# A helical minibinder against a tail assembly chaperone

The starting design was a minibinder of 70 residues that lay with two helices against a tail assembly chaperone from an Alphaproteobacteria bacterium.

Target sequence: MRASQFFSRQKHEEGIKVFLPLPNGTDTTEFVILQGRDSAAFRKAQAAYRDRKFAAAVGEKKESFDSELEGIKLTASAIKSWSLEEPFTQEAAVELLSNAPYLLDKLDEAMVDNSRFFPVEE

Starting design: DKESLEKLERRIEKVYREYKRELKELRKEAKNEKNSRRRRRRLFFEVLLAEDFLEQMKKYLEEIKKLKAQ

Predicted starting complex, target first:
């Protein structure tokens, strides 16, 4: 097999389309473009998340680490764009996920599902 | 100084042991077939974050030991 068959970064950078159902489960045509864990944006955000968690755990100042908010920010960092009417910004994505935990769960599940990033062709 | 480094090392070691114990339980839950597939995948995501954090703490402890040897 060729080494290039094992490459993951490009597909993770391109991302996948993840459709957003309404809270009642109704399908929509709205989506986000979600990057994978090997993308530069996510790896950078993960390193920052790790550093802030460390500083909070062992730092001399007892600053809180809001694990829920920090996790939301981390998942939002993997969103590249969306179809929603609001202009895409990281702040808008954090607001969405903060107010829609079921979407946060859906995106976390999608991010670890490599079959989404590397679909088998028929 | 060495006294300050030893206090920092002990604090990091305590946090490391606590998180390692929690990671062990989190891994069990991520593989627990009584949990839904969606929940297991979400828990797996949390396992990956915890493993990355613990690996970095190991690196910090190694660096502290080098500084103490100077």
């Amino acid at each position: 097999m060729r080494a290039s068959q094992f490459f993951s970064r490009q597909k993770h950078e391109e991302g996948i389309k993840v459709f957003l159902p309404l809270p009642n489960g109704t399908d929509t045509t709205e989506f986000v473009i979600l990057q994978g864990r090997d993308s530069a944006a996510f790896r950078k955000a993960q390193a920052a998340y790790r550093d802030r968690k460390f500083a909070a755990a062992v730092g001399e100042k007892k600053e809180s680490f809001d694990s829920e908010l920090e996790g939301i920010k981390l998942t939002a960092s993997a969103i590249k764009s969306w179809s929603l009417e609001e202009p895409f910004t990281q702040e808008a994505a954090v607001e969405l996920l903060s107010n829609a935990p079921y979407l946060l769960d859906k995106l976390d599940e999608a991010m670890v599902d490599n079959s989404r990033f590397f679909p088998v062709e028929e | 100084d060495k006294e300050s480094l030893e206090k920092l090392e002990r604090r990091i070691e305590k946090v490391y042991r606590e998180y390692k114990r929690e990671l062990k339980e989190l891994r069990k839950e991520a593989k627990n077939e009584k949990n839904s597939r969606r929940r297991r995948r979400r828990l797996f995501f949390e396992v990956l974050l915890a493993e990355d954090f613990l690996e970095q703490m190991k690196k910090y402890l190694e660096e502290i030991k080098k500084l103490k040897a100077q």

Helix 1 rested on the target's K53, F54 and V58. Helix 2 ran from an acidic patch on the target (D105, D108, E109 and D113), past its hydrophobic V112 and L74, to its R50 and F54. All structures and effects described here came from prediction, and binding was never measured. Each step mutated the working design, the best found up to that point, and was compared with it.

## Helix 2 and its flanks

The first step changed L to I at position 48, which lay against the target's R37, and M to A at position 57, which touched the target's F54. Predicted affinity increased, and the variant became the working design. The binder's I48 kept its contact, its A57 only grazed F54, and its L49 gained the target's Y49, although its Q56 lost a hydrogen bond to the target's R50. Smaller or differently branched side chains may have let the helix settle closer.

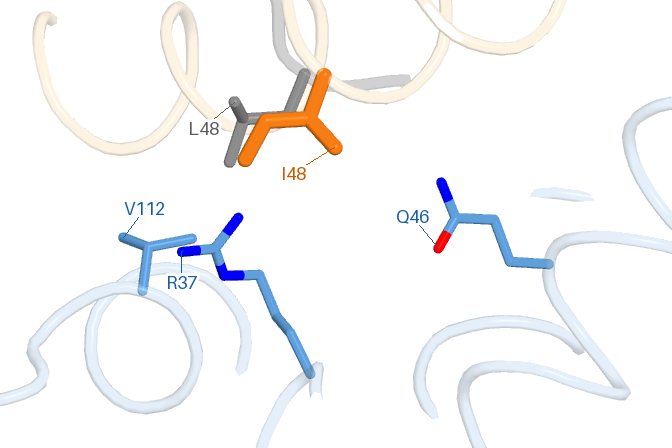
L to I at position 48 near the target's R37, Q46 and V112, with the old side chain gray, the new one orange and target residues blue. Each close-up shows one of several predicted models, with close polar atoms joined by dashes; some don't hold up in repeat predictions, and the text doesn't count them.

Next came Y to L at position 19 and R to M at position 38. The tyrosine had rested on the target's K53, while the arginine had touched its D105 and formed a salt bridge with its E109. The pair was predicted to destabilize the complex strongly and was dropped. The binder's L19 found no lasting partner, and its M38 kept D105 without the salt bridge. Either loss could have contributed.

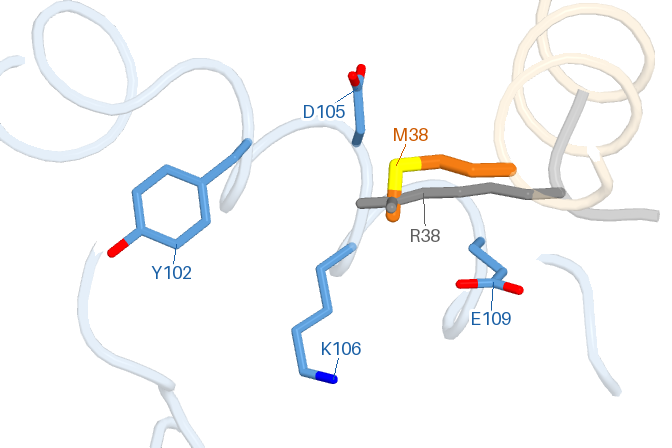
R to M at position 38, with the target's D105, K106 and E109.

The third step combined Y to D at position 19, R to W at position 42, F to Y at position 44 and Q to Y at position 56. On the target, the old residues had respectively touched K53, paired with D105 and D108, covered V112 and leaned on R50. Predicted affinity decreased sharply, and the variant was discarded. It could not be placed reliably on the target, so no individual mutation could be blamed.

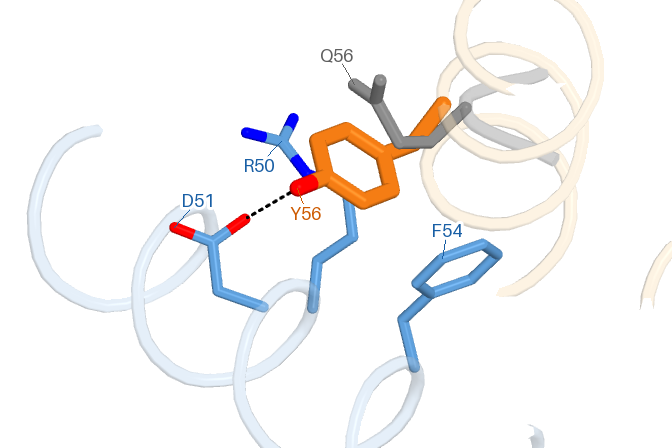
Q to Y at position 56, with the target's R50, D51 and F54.

The fourth step changed L to F at position 49, nestled among the target's Q46, Y49 and L74, and Q to S at position 56, beside the target's R50. These mutations were predicted to diminish binding greatly and were not kept. No dependable binding mode emerged. A phenyl ring may have been too bulky for the leucine's site, though serine also shortened the side chain facing R50.

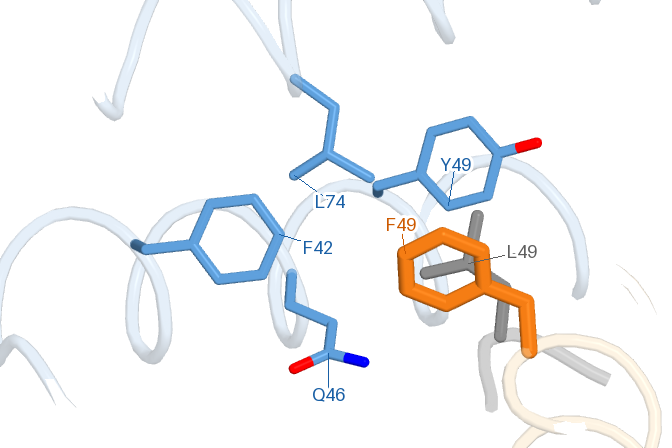
L to F at position 49, with the target's Q46, Y49 and L74.

The fifth step brought L to Y at position 8, R to K at position 37, R to F at position 39 and Q to H at position 56. The leucine had just brushed the target's V58, neither arginine had a persistent partner, and the glutamine lay on the target's R50. Together they were predicted to stabilize the complex, and all were carried forward. The binder's Y8 now rested on V58, and its H56 spanned the target's R50 and F54, while positions 37 and 39 stayed free. The added ring surface was a plausible, though not isolated, cause.

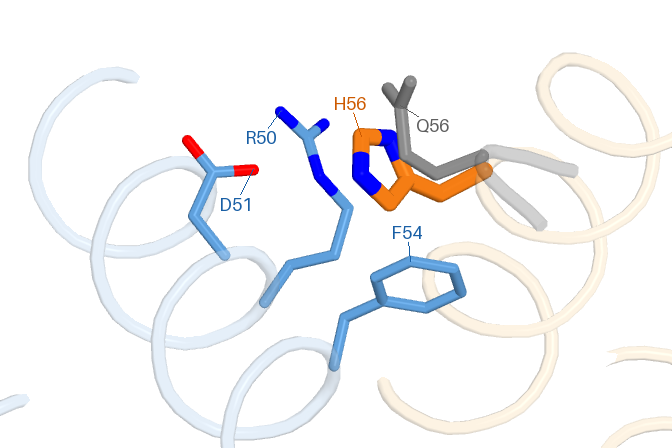
Q to H at position 56, with the target's R50, D51 and F54.

The sixth step changed Y to V at position 8, Y to Q at position 19, R to K at position 38 and L to Q at position 49. Their target partners had been, in order, V58, K53, E109 and the Q46, Y49 and L74 cluster. A large decrease in predicted affinity left the working design as it was. The binder's Q19 and Q49 formed hydrogen bonds to the target's K53 and Q46, and its K38 stayed on E109. However, the valine scarcely reached V58, position 49 lost the target's Y49, and the binder's I12 left the target's F54. New hydrogen bonds apparently did not repay the lost nonpolar contact.

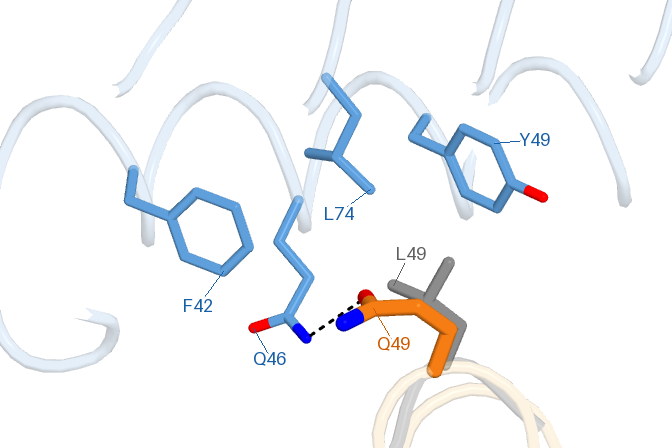
L to Q at position 49, with the target's Q46, Y49 and L74.

## The acidic patch and its hydrophobic border

The seventh step made R to G at position 41 and F to L at position 45. The arginine had formed salt bridges with the target's E109 and D113, and the phenylalanine had contacted its F42, D108, M111 and V112. Predicted affinity increased, and both mutations were adopted. The binder's G41 hardly met the target, and its L45 retained only D108 and V112. The contacts did not explain the gain, though exposed salt bridges often contribute little because water competes for the charges.

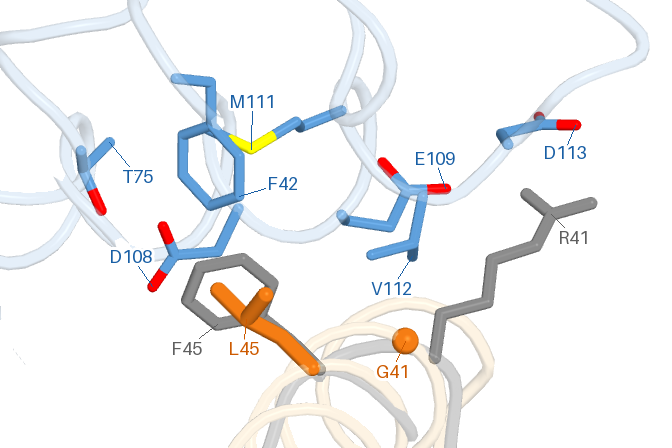
R to G at position 41 and F to L at position 45, with the target's F42, D108, E109, M111, V112 and D113.

The eighth step changed R to T at position 38 and R to H at position 42. The former arginine lay on the target's D105 and K106, close to the lysine's positive charge, and the latter formed a salt bridge with D105. The pair was predicted to boost binding and joined the working design. The binder's T38 kept both contacts without the like charge, while its H42 lay on D105 and hydrogen-bonded to the target's D108. Relieved repulsion and a compact polar contact may both have helped.

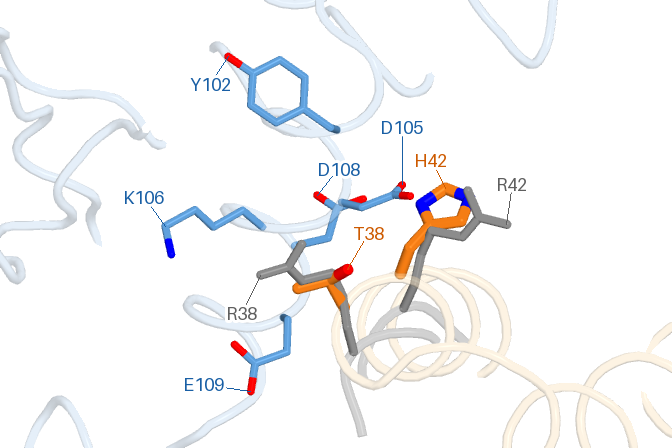
R to T at position 38 and R to H at position 42, with the target's D105, K106, D108 and E109.

The ninth step introduced T to Y at position 38, G to K at position 41, L to M at position 45 and A to W at position 57. On the target, the threonine had touched D105 and K106, the glycine had skimmed the acidic patch, the leucine had met D108 and V112, and the alanine had lain on F54. The set was predicted to destabilize the complex severely and was abandoned. Its placement was uncertain, so crowding by the mostly larger side chains remained a conjecture.

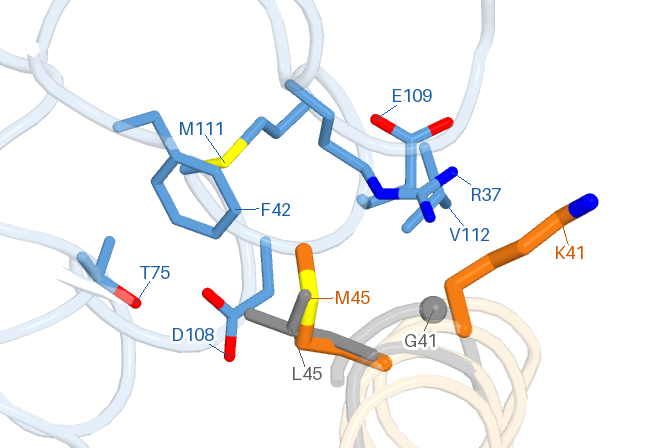
G to K at position 41 and L to M at position 45, with the target's D108, E109, M111 and V112.

## Helix 1 and the surface around the target's F54

The tenth step changed V to A at position 15, which lay on the target's A57 and V58, and E to R at position 25, which had no regular partner. Predicted affinity was essentially unchanged, so the working design stood. The binder's A15 made only glancing contact, its R25 stayed free, and its own A57 slipped off the target's F54. These small contacts seemed to carry little weight.

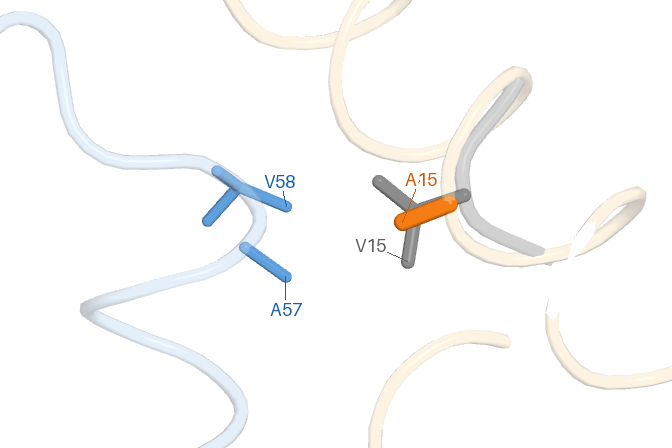
V to A at position 15, with the target's A57 and V58.

In the eleventh step, R to H at position 11 and F to I at position 44 replaced residues touching the target's E60 and V112, respectively. The predicted stability of the complex held level, and neither mutation was retained. The histidine lay on the target's V58 and hydrogen-bonded to its backbone, while the isoleucine still covered V112. The new contacts probably substituted for the old.

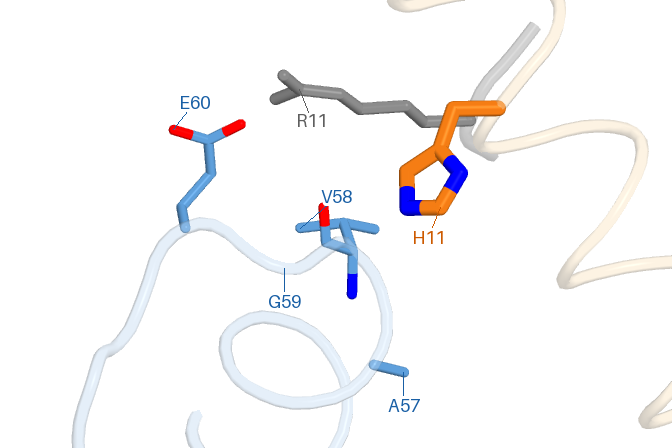
R to H at position 11, with the target's V58, G59 and E60.

The twelfth step paired H to R at position 42, which had engaged the target's D105 and D108, with F to Y at position 53, which had rested on the target's K53 and F54. This was predicted to diminish binding and was set aside. The arginine restored a salt bridge to D105 but lacked the histidine's hydrogen bond, and the binder's T38 lost the target's K106. The tyrosine kept both neighbors. The cost may have come from the arginine or from a hydroxyl entering a largely nonpolar contact.

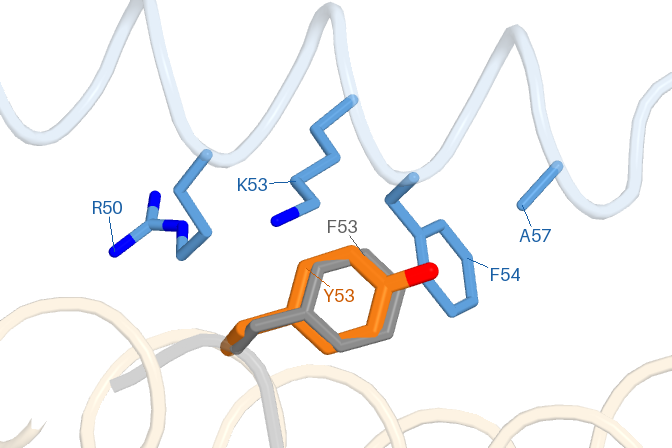
F to Y at position 53, with the target's R50, K53, F54 and A57.

## Contacts along the length of the interface

The thirteenth step changed K to F at position 37, T to I at position 38, L to R at position 49 and Y to F at position 60. Their target partners had been, in order, E109; D105 and K106; Q46, Y49 and L74; and F54. Predicted affinity decreased steeply, and the variant was rejected. Both phenylalanines preserved the old contacts, but the isoleucine lost K106, the arginine lost Q46, and the binder's H42 drew away from D105. A charge beside the target's hydrophobic L74 was one likely burden.

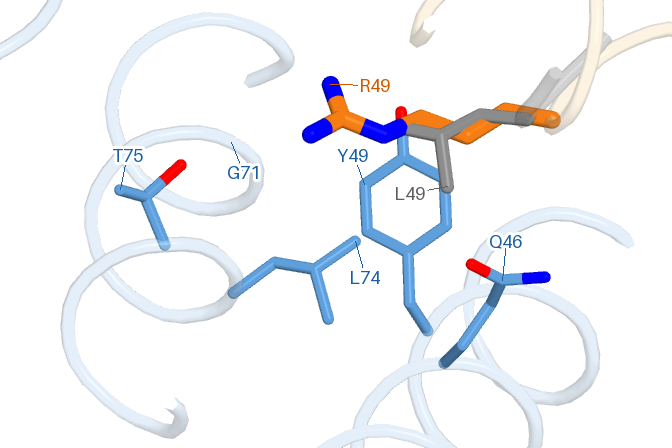
L to R at position 49, with the target's Q46, Y49 and L74.

The fourteenth step made Y to E at position 8, which had covered the target's V58, and F to K at position 53, which had lain on the target's K53 and F54. The complex was predicted to be heavily destabilized, and the mutations were dropped. No trustworthy arrangement was found. Charged groups would presumably cover these surfaces poorly, and the new lysine would face one on the target.

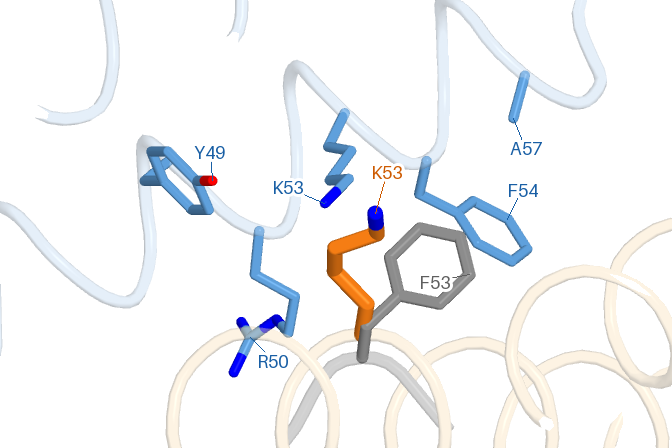
F to K at position 53, overlaid on the earlier design's pose, with the target's R50, K53 and F54.

The fifteenth step changed R to M at position 11, beside the target's E60, and L to M at position 45, on the target's D108 and V112. Predicted binding stayed about the same, and the working design was unaltered. The binder's M11 moved to the target's V58, while its M45 additionally reached the target's R37, F42 and M111. Wider contact brought no net benefit, perhaps because a flexible methionine is costly to immobilize.

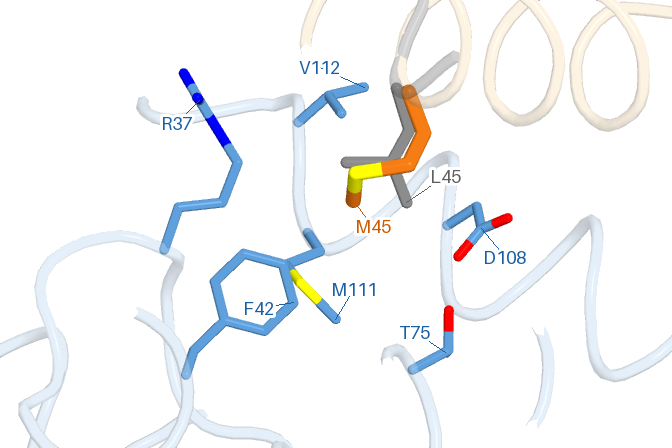
L to M at position 45, with the target's R37, F42, D108, M111 and V112.

The sixteenth step combined Y to N at position 19, which had lain on the target's K53, with K to R at position 37, by now against the target's E109. Predicted affinity barely moved, and the pair was not adopted. The asparagine nearly lost K53, while the arginine formed a salt bridge with E109. Either the effects offset each other, or the tyrosine mattered less than the earlier steps replacing it had suggested.

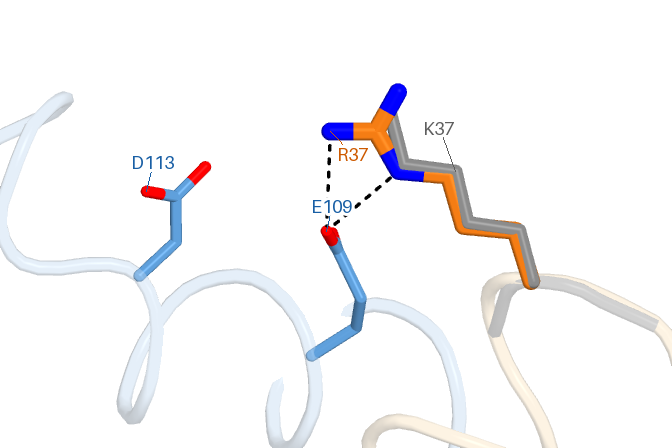
K to R at position 37, with the target's E109 and D113.

The seventeenth step made I to M at position 12, on the target's F54 and V58, and T to Q at position 38, on the target's D105 and K106. Predicted affinity decreased, so neither was kept. Both residues held their partners, the glutamine added the target's E109, and helix 1 gained polar contacts with the target's V58 to E60. However, the binder's D52 lay less closely on the target's R50, and its A57 left F54. The longer side chains may have shifted the helices.

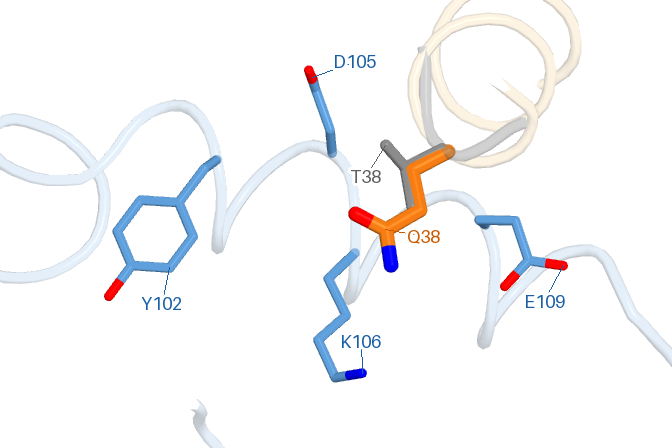
T to Q at position 38, with the target's D105, K106 and E109.

The eighteenth step changed L to I at position 49, among the target's Q46, Y49 and L74, and H to W at position 56, across the target's R50 and F54. The mutations were predicted to diminish binding and were discarded. The isoleucine lost Q46, the tryptophan lost F54, and the binder's T38 left the target's K106. New hydrogen bonds from the binder's R11 and T38 did not compensate, suggesting that side-chain shape mattered in the middle of helix 2.

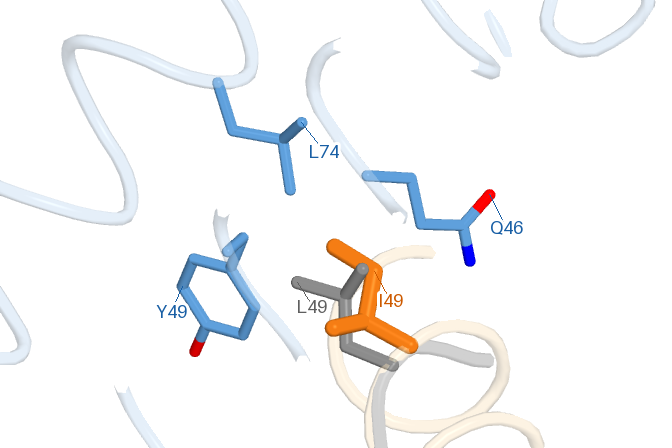
L to I at position 49, with the target's Q46, Y49 and L74.

## What the target favored

The best design overall came from the eighth step and carried the mutations of steps one, five, seven and eight. Its interface was modelled with confidence, and its predicted affinity was far higher than at the start.

Final design: DKESLEKYERRIEKVYREYKRELKELRKEAKNEKNSKTFRGHLFLEVILAEDFLEHAKKYLEEIKKLKAQ

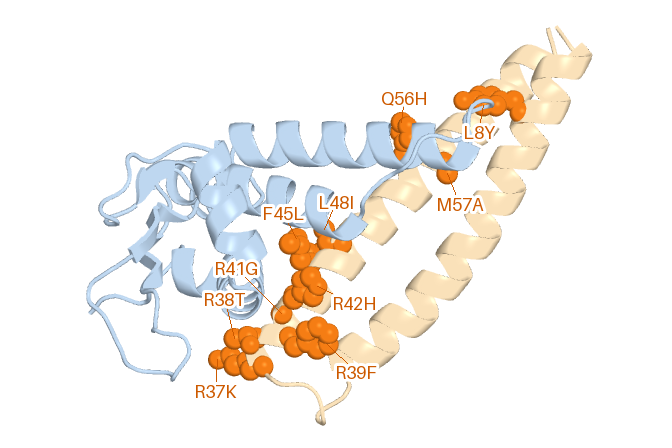
The whole final complex, with the target pale blue, the binder pale orange and side chains that differ from the start as orange spheres.

The predictions favored a nonpolar center on the binder, although mutations always came in groups and individual roles remained inferences. Leucine suited position 49, against the target's Q46, Y49 and L74, since every variant replacing it lost predicted affinity. The binder's F53, H56, A57 and Y60 surrounded the target's F54, its Y8 and I12 covered the target's V58, and its D52 held a salt bridge with the target's R50.

Near the acidic patch, the predictions favored compact binder residues over a row of arginines: threonine at 38, glycine at 41 and histidine at 42. Beside the target's V112, they accepted phenylalanine or isoleucine at position 44 and leucine or methionine at 45. Binder positions 11, 15 and 25 appeared tolerant. The predictions argued against charges at positions 8, 49 and 53, larger side chains at 38 and 49, and trading close nonpolar contact for additional hydrogen bonds.